Engineer: A phenylalanine in a loop marks this site on a flavodoxin-like domain-containing protein from Eubacteriales.

The target sequence: MKIGIVYVSKTGNTEVAAEFIEDGILGKYPFIQVRTMDIREGEVDVEFLKECEAVIFGSPVYFTSMSWELKRWFDNSFRVNLQGKLGAAFVTAQSLTGGTDTAIMEMIRHMLVKGMLVYSGMSGKNRNHFQIGAMGMGKNLEASREELEAFGADVAEKTIEISRK

The starting minibinder, 80 residues long: SMPMNLAKDGDGYDLKVRVLPDALPLPEAEILAQAEAQARKLVAEGLENPDLDLSEADGRKVTAALIEMAIADYRRKKAQ

Predicted complex (target, then binder):
Amino acid sequence: MKIGIVYVSKTGNTEVAAEFIEDGILGKYPFIQVRTMDIREGEVDVEFLKECEAVIFGSPVYFTSMSWELKRWFDNSFRVNLQGKLGAAFVTAQSLTGGTDTAIMEMIRHMLVKGMLVYSGMSGKNRNHFQIGAMGMGKNLEASREELEAFGADVAEKTIEISRK
Amino acid sequence: SMPMNLAKDGDGYDLKVRVLPDALPLPEAEILAQAEAQARKLVAEGLENPDLDLSEADGRKVTAALIEMAIADYRRKKAQ
């Protein structure tokens, strides 16, 4: 089973958040192959993505939206068939003053258009501070570690569950 | 804690080890002991996993590699 984490990171916060999500997956499911793939560093392996059962997308929040680099990737990724894969989203922000849910929902709309099955990261119980996707606080990203690890583990668990059908 | 990963990657294996902040205060000898115990357990489970197609010989190499990676990550993070 393969899970990709595709993200944009400018200051390193989203990269660290992706690592925490990866740590959460690996801590519970050590035989799943996970790759973090930074769009800005040219790390997106299209052949690996084709084989993924799930793809988690991550972005900093800029002006209530995902980064323009992630939007460009979504607009130009028609060559990667994501149909039927599990999709999930996370963001990083400097504050909780707004725009995180808006950015997450923009990412989700792209996943839906690509034919993905979108998972909120909430399996009927509120285990974290966010009901849709996940968020890392850029000023104290370590405080978000447990929630981001749990989000990764929850996405992996859901991926396993739907793959057994 | 020290998440360890053993995944099939073509004809080989993709290995990862992360020494998390909660483990950094431990002395290196304790990290080595925990890494050895955890790597042996993971490889034993891997030998039972048909999706890995893991031989006992490769299992021994993977065990050694996981232990070395844990110590290397611990030392790198301790030095920061």

How do they meet?

Analyst: The structures are models, so every binding effect drawn from them is a prediction too. That phenylalanine, the target's Phe31, lies against binder Leu6, Leu42, Glu45 and Leu52. Two binder strands reach the target's Gln33 and Arg35, while binder Lys16 and Arg18 face an acidic helix. Each mutant is compared with the template, the best design so far.

Engineer: What does Leu20 to Tyr do, in a binder loop?

Analyst: It is expected to hurt. Leucine only grazes the target's Asp23, Arg145 and Glu149. Tyrosine rests against Asp23 and hydrogen-bonds to Glu149, but binder Pro21 loses its contact with Arg145.

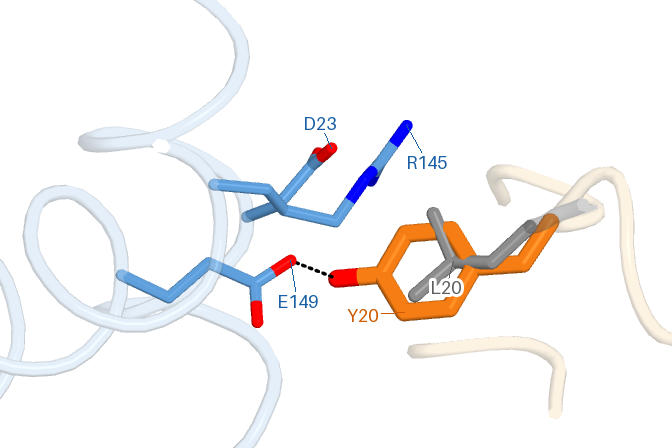
Leu20 to Tyr, with the old side chain gray, the new one orange, and target Asp23, Arg145 and Glu149 blue. Dashes in these pictures mark polar contacts in a single prediction; a bond that most other predictions lack is treated as absent in the text.

Engineer: And Ala7 to Ser, in the binder's first strand?

Analyst: The calculation strongly disfavors it. Both side chains touch the target's Gln33, and binder Asn5 gains packing against target Pro30, so the contacts don't explain the drop.

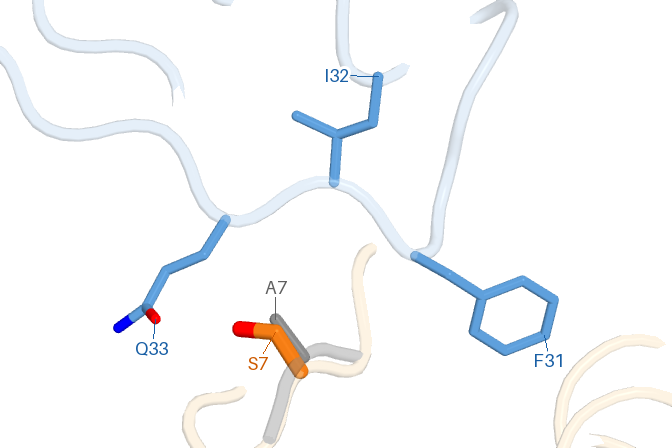
Ala7 to Ser beside target Phe31, Ile32 and Gln33.

Engineer: What about Asp14 to Glu, in the second strand?

Analyst: That is expected to help, and the mutant becomes the template. Glutamate keeps the hydrogen bond to the target's Gln33, adds packing against it, and forms a salt bridge with Arg35. The extra methylene probably gives the same charge a more useful reach.

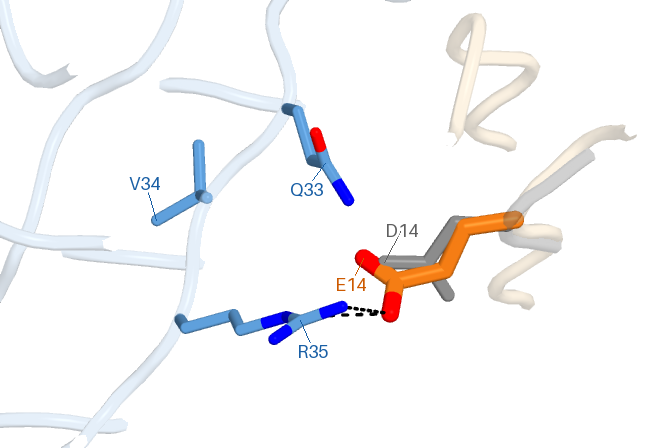
Asp14 to Glu with target Gln33, Val34 and Arg35.

Engineer: How does Val62 to Ile fare, in the second helix?

Analyst: It is heavily disfavored. Neither residue has a stable contact with the target. Binder Arg18 gains packing and a salt bridge with target Glu19, which leaves the result unexplained.

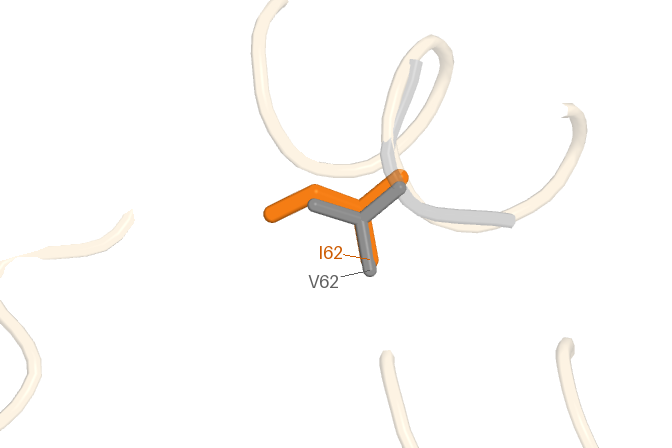
Val62 to Ile, with no target residue near enough to draw.

Engineer: Suppose Met4 to Ile and Ala7 to Tyr, in the first strand, come with Pro21 to Gln in a loop.

Analyst: Together they are expected to hurt badly. In the template, Met4 brushes the target's Leu26 and Pro30, Ala7 meets its Gln33, and Pro21 its Arg145. The mutant cannot be placed reliably, and no single replacement can be blamed.

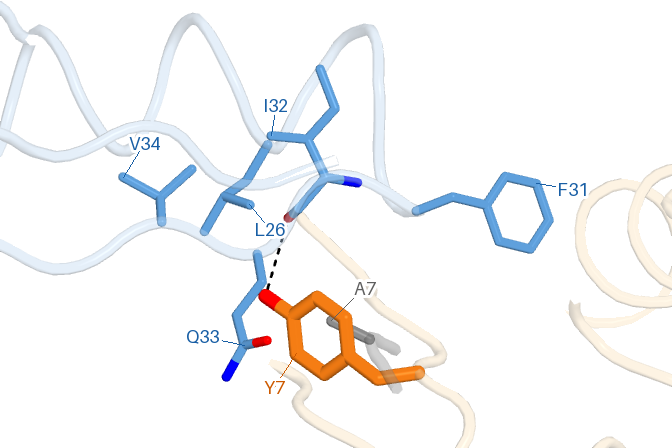
Ala7 to Tyr with target Leu26 and Phe31 through Val34.

Engineer: What of Pro3 to Ile, in the binder's opening loop?

Analyst: The calculation is strongly against it. The template's proline lies against target Leu26 and Gly27, while the mutant's docking is uncertain. Proline's rigid ring may help shape this loop.

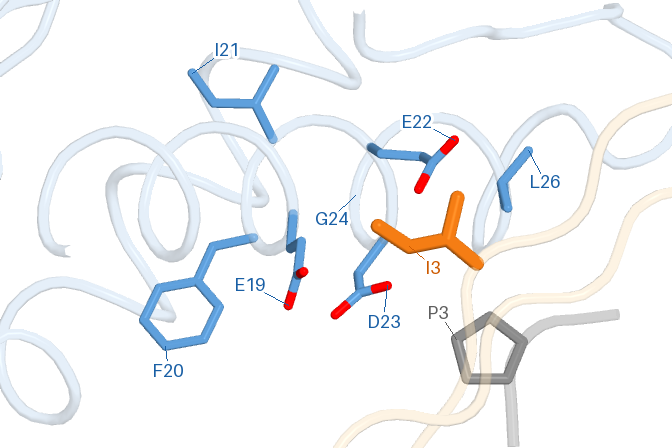
Pro3 to Ile, overlaid on the template's pose, near target Glu22, Asp23 and Leu26.

Engineer: How about Ser1 to Gly at the tip, Asn5 to Gly in the first strand, and Ile31 to Phe in the binder's first helix?

Analyst: The combination is favored, and all three enter the template. Asn5 touches the target's Leu26 and hydrogen-bonds to the backbone of Pro30 and Ile32, whereas glycine only skims Leu26 and Pro30. Binder positions 1 and 31 make no lasting target contact either way. Binder Pro3 trades target Gly27 for Asp23, and binder Arg18 pairs with target Glu19. Which replacement helps is unresolved.

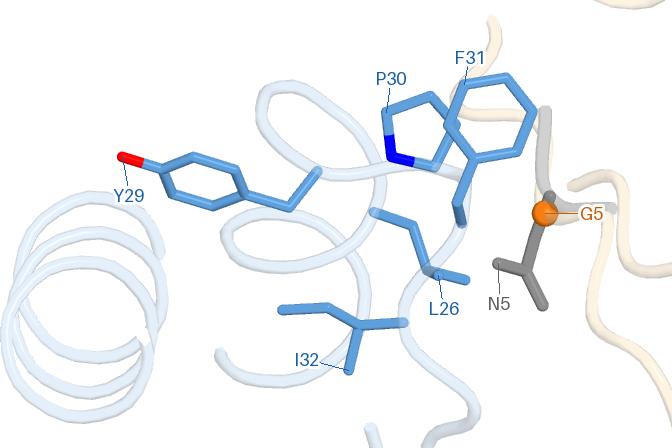
Asn5 to Gly near target Leu26, Pro30 and Ile32.

Engineer: And Gly5 to Trp, at that same strand position?

Analyst: It is expected to hurt greatly. Glycine's light contact with target Leu26 and Pro30 gives way to a complex with no dependable arrangement. There may be too little room for an indole ring.

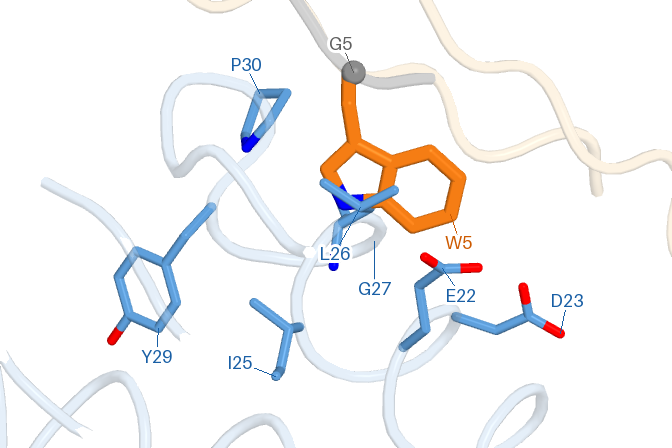
Gly5 to Trp, overlaid on the template's pose, near target Leu26, Gly27 and Pro30.

Engineer: What happens with Ala7 to Asp?

Analyst: This mutant is sharply disfavored. Alanine sits against the target's Gln33, but with aspartate no trustworthy placement emerges. Taken with serine, this suggests that the position prefers a small nonpolar side chain.

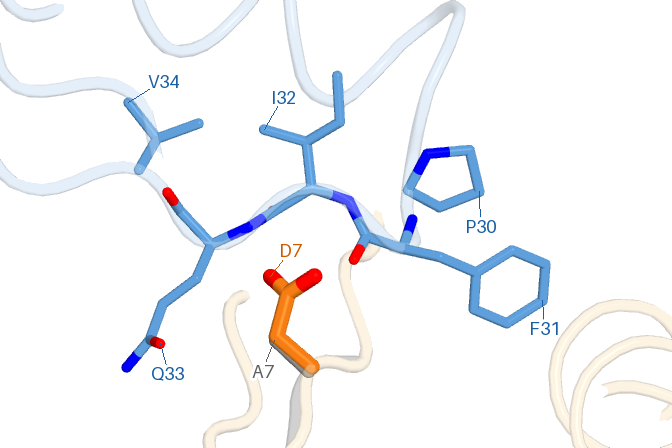
Ala7 to Asp, overlaid on the template's pose, beside target Pro30 through Val34.

Engineer: Back in the loop, what does Leu20 to Phe do?

Analyst: The calculation disfavors it. Phenylalanine settles against the target's Asp23 and Arg145, which leucine hardly reaches. Both aromatic replacements add contact yet fare worse, perhaps because a large ring suits this charged patch poorly.

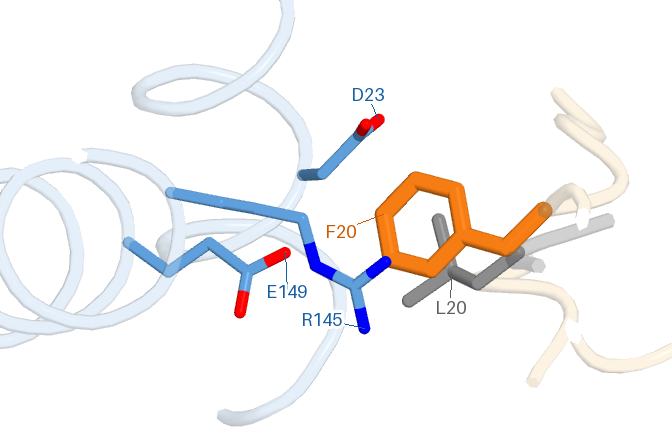
Leu20 to Phe with target Asp23, Arg145 and Glu149.

Engineer: And Leu6 to Ala, in the first strand?

Analyst: It is predicted to be about neutral, and the template keeps leucine. Alanine loses the contact with target Phe31 but retains the backbone-to-backbone hydrogen bond with Pro30. Leucine's packing therefore seems dispensable.

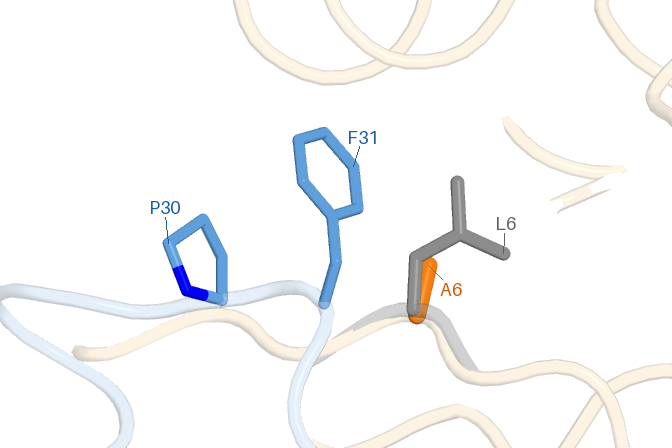
Leu6 to Ala beside target Pro30 and Phe31.

Engineer: What about Leu42 to Phe, in the first helix?

Analyst: That replacement is expected to hurt. Either residue contacts the target's Pro30 and Phe31, so the partners give no explanation. A flat, rigid ring may fit them less well.

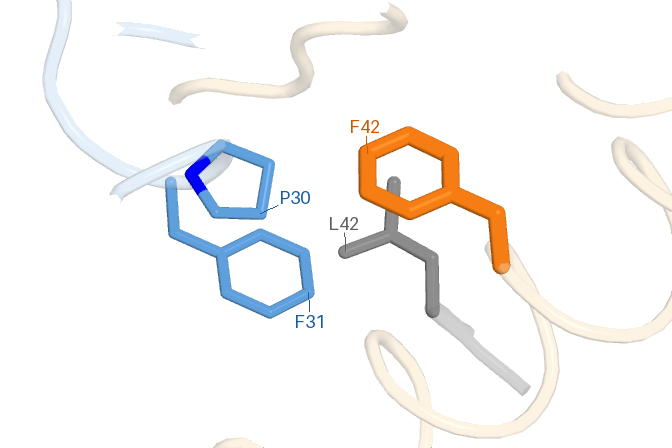
Leu42 to Phe beside target Pro30 and Phe31.

Engineer: How does Leu6 to Lys come out?

Analyst: It is strongly disfavored. Leucine touches target Phe31 and bonds to Pro30 through its backbone, whereas the mutant's position is uncertain. Since alanine is tolerated, the likely trouble is a long, charged side chain beside a nonpolar patch.

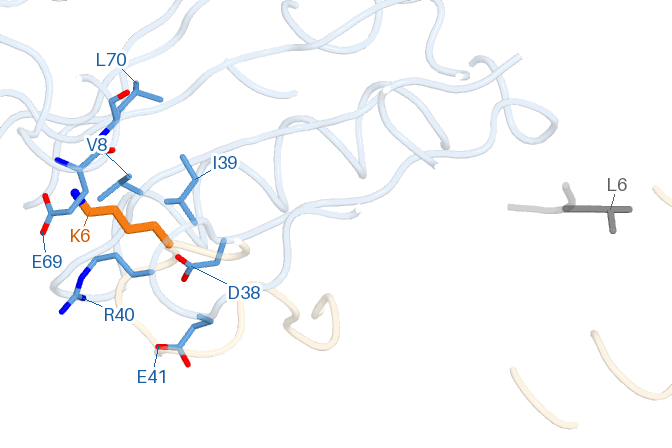
Leu6 to Lys, overlaid on the template's pose, with target Asp38, Arg40, Glu41 and Glu69.

Engineer: And Glu45 to Met, in the first helix?

Analyst: The calculation favors it, so methionine joins the template. Both residues lie against the target's Phe31. A flexible, nonpolar side chain plausibly suits that ring better than one ending in a carboxylate.

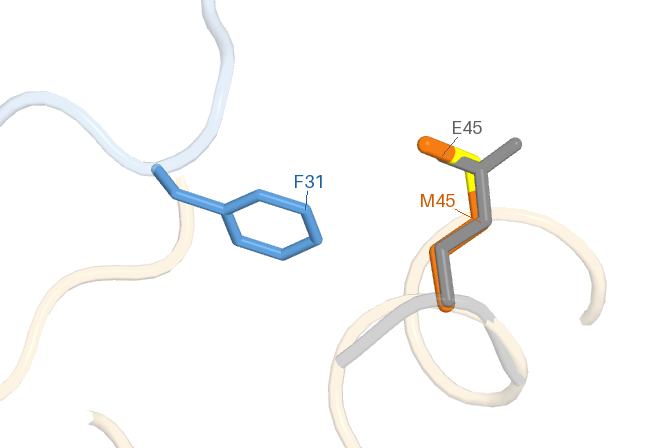
Glu45 to Met beside target Phe31.

Engineer: What follows from Lys16 to Phe, in the second strand?

Analyst: It is expected to hurt. Lysine forms a salt bridge with the target's Glu22, leans on Leu26 and hydrogen-bonds to the Val34 backbone. Phenylalanine touches Glu22 and Leu26 but loses both polar bonds, which probably accounts for the cost.

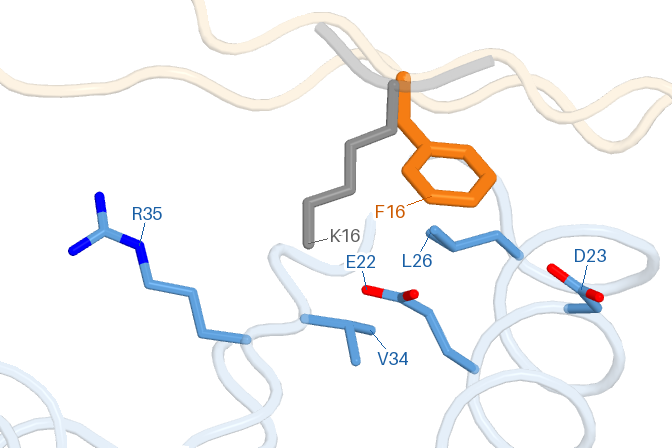
Lys16 to Phe with target Glu22, Leu26 and Val34.

Engineer: What about Arg18 to His and Leu52 to Val, both in loops, together with Met45 to Tyr?

Analyst: The set is disfavored. Arginine forms salt bridges with the target's Glu19, Glu22 and Asp23, while histidine touches the latter two and hydrogen-bonds to Asp23. Tyr45 and Val52 still meet target Phe31. The lost charge pairing may matter, but the three effects cannot be separated.

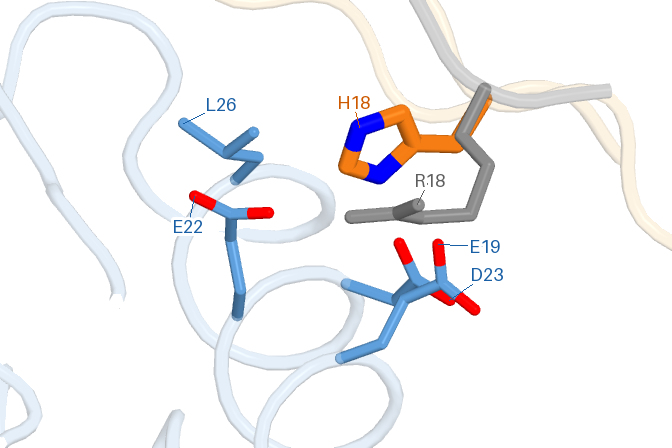
Arg18 to His with target Glu19, Glu22, Asp23 and Leu26.

Engineer: Which design is best overall?

Analyst: The one carrying Ser1 to Gly, Asn5 to Gly, Asp14 to Glu, Ile31 to Phe and Glu45 to Met. It is strongly favored over the start, and its interface is modeled with confidence.

Its sequence: GMPMGLAKDGDGYELKVRVLPDALPLPEAEFLAQAEAQARKLVAMGLENPDLDLSEADGRKVTAALIEMAIADYRRKKAQ

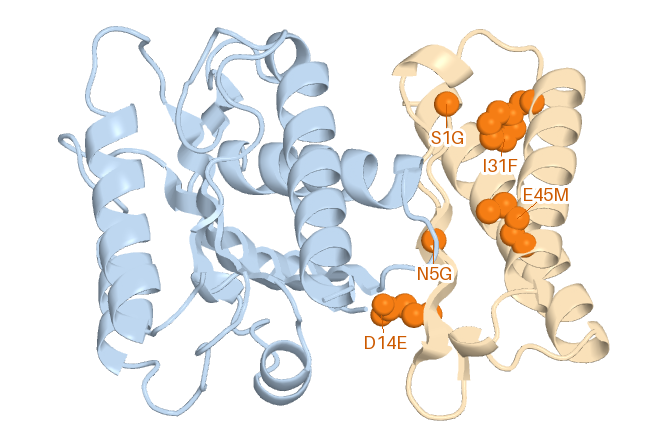
The final complex, with the target pale blue, the binder pale orange, and side chains that differ from the start as orange spheres.

Engineer: So what does this target want from a binder?

Analyst: The predictions favor nonpolar side chains around the target's Phe31, here binder Leu42, Met45 and Leu52, with a backbone hydrogen bond from binder position 6 to target Pro30. They also favor complementary charges: binder Asp9 and Glu14 facing target Gln33 and Arg35, and binder Lys16 and Arg18 facing the acidic helix.

Elsewhere on the binder, they favor keeping Pro3, Val62 and the small Gly5 and Ala7. They disfavor lysine at 6, serine or aspartate at 7, and the aromatic replacements at 5, 16, 20 and 42, even where a ring adds contact.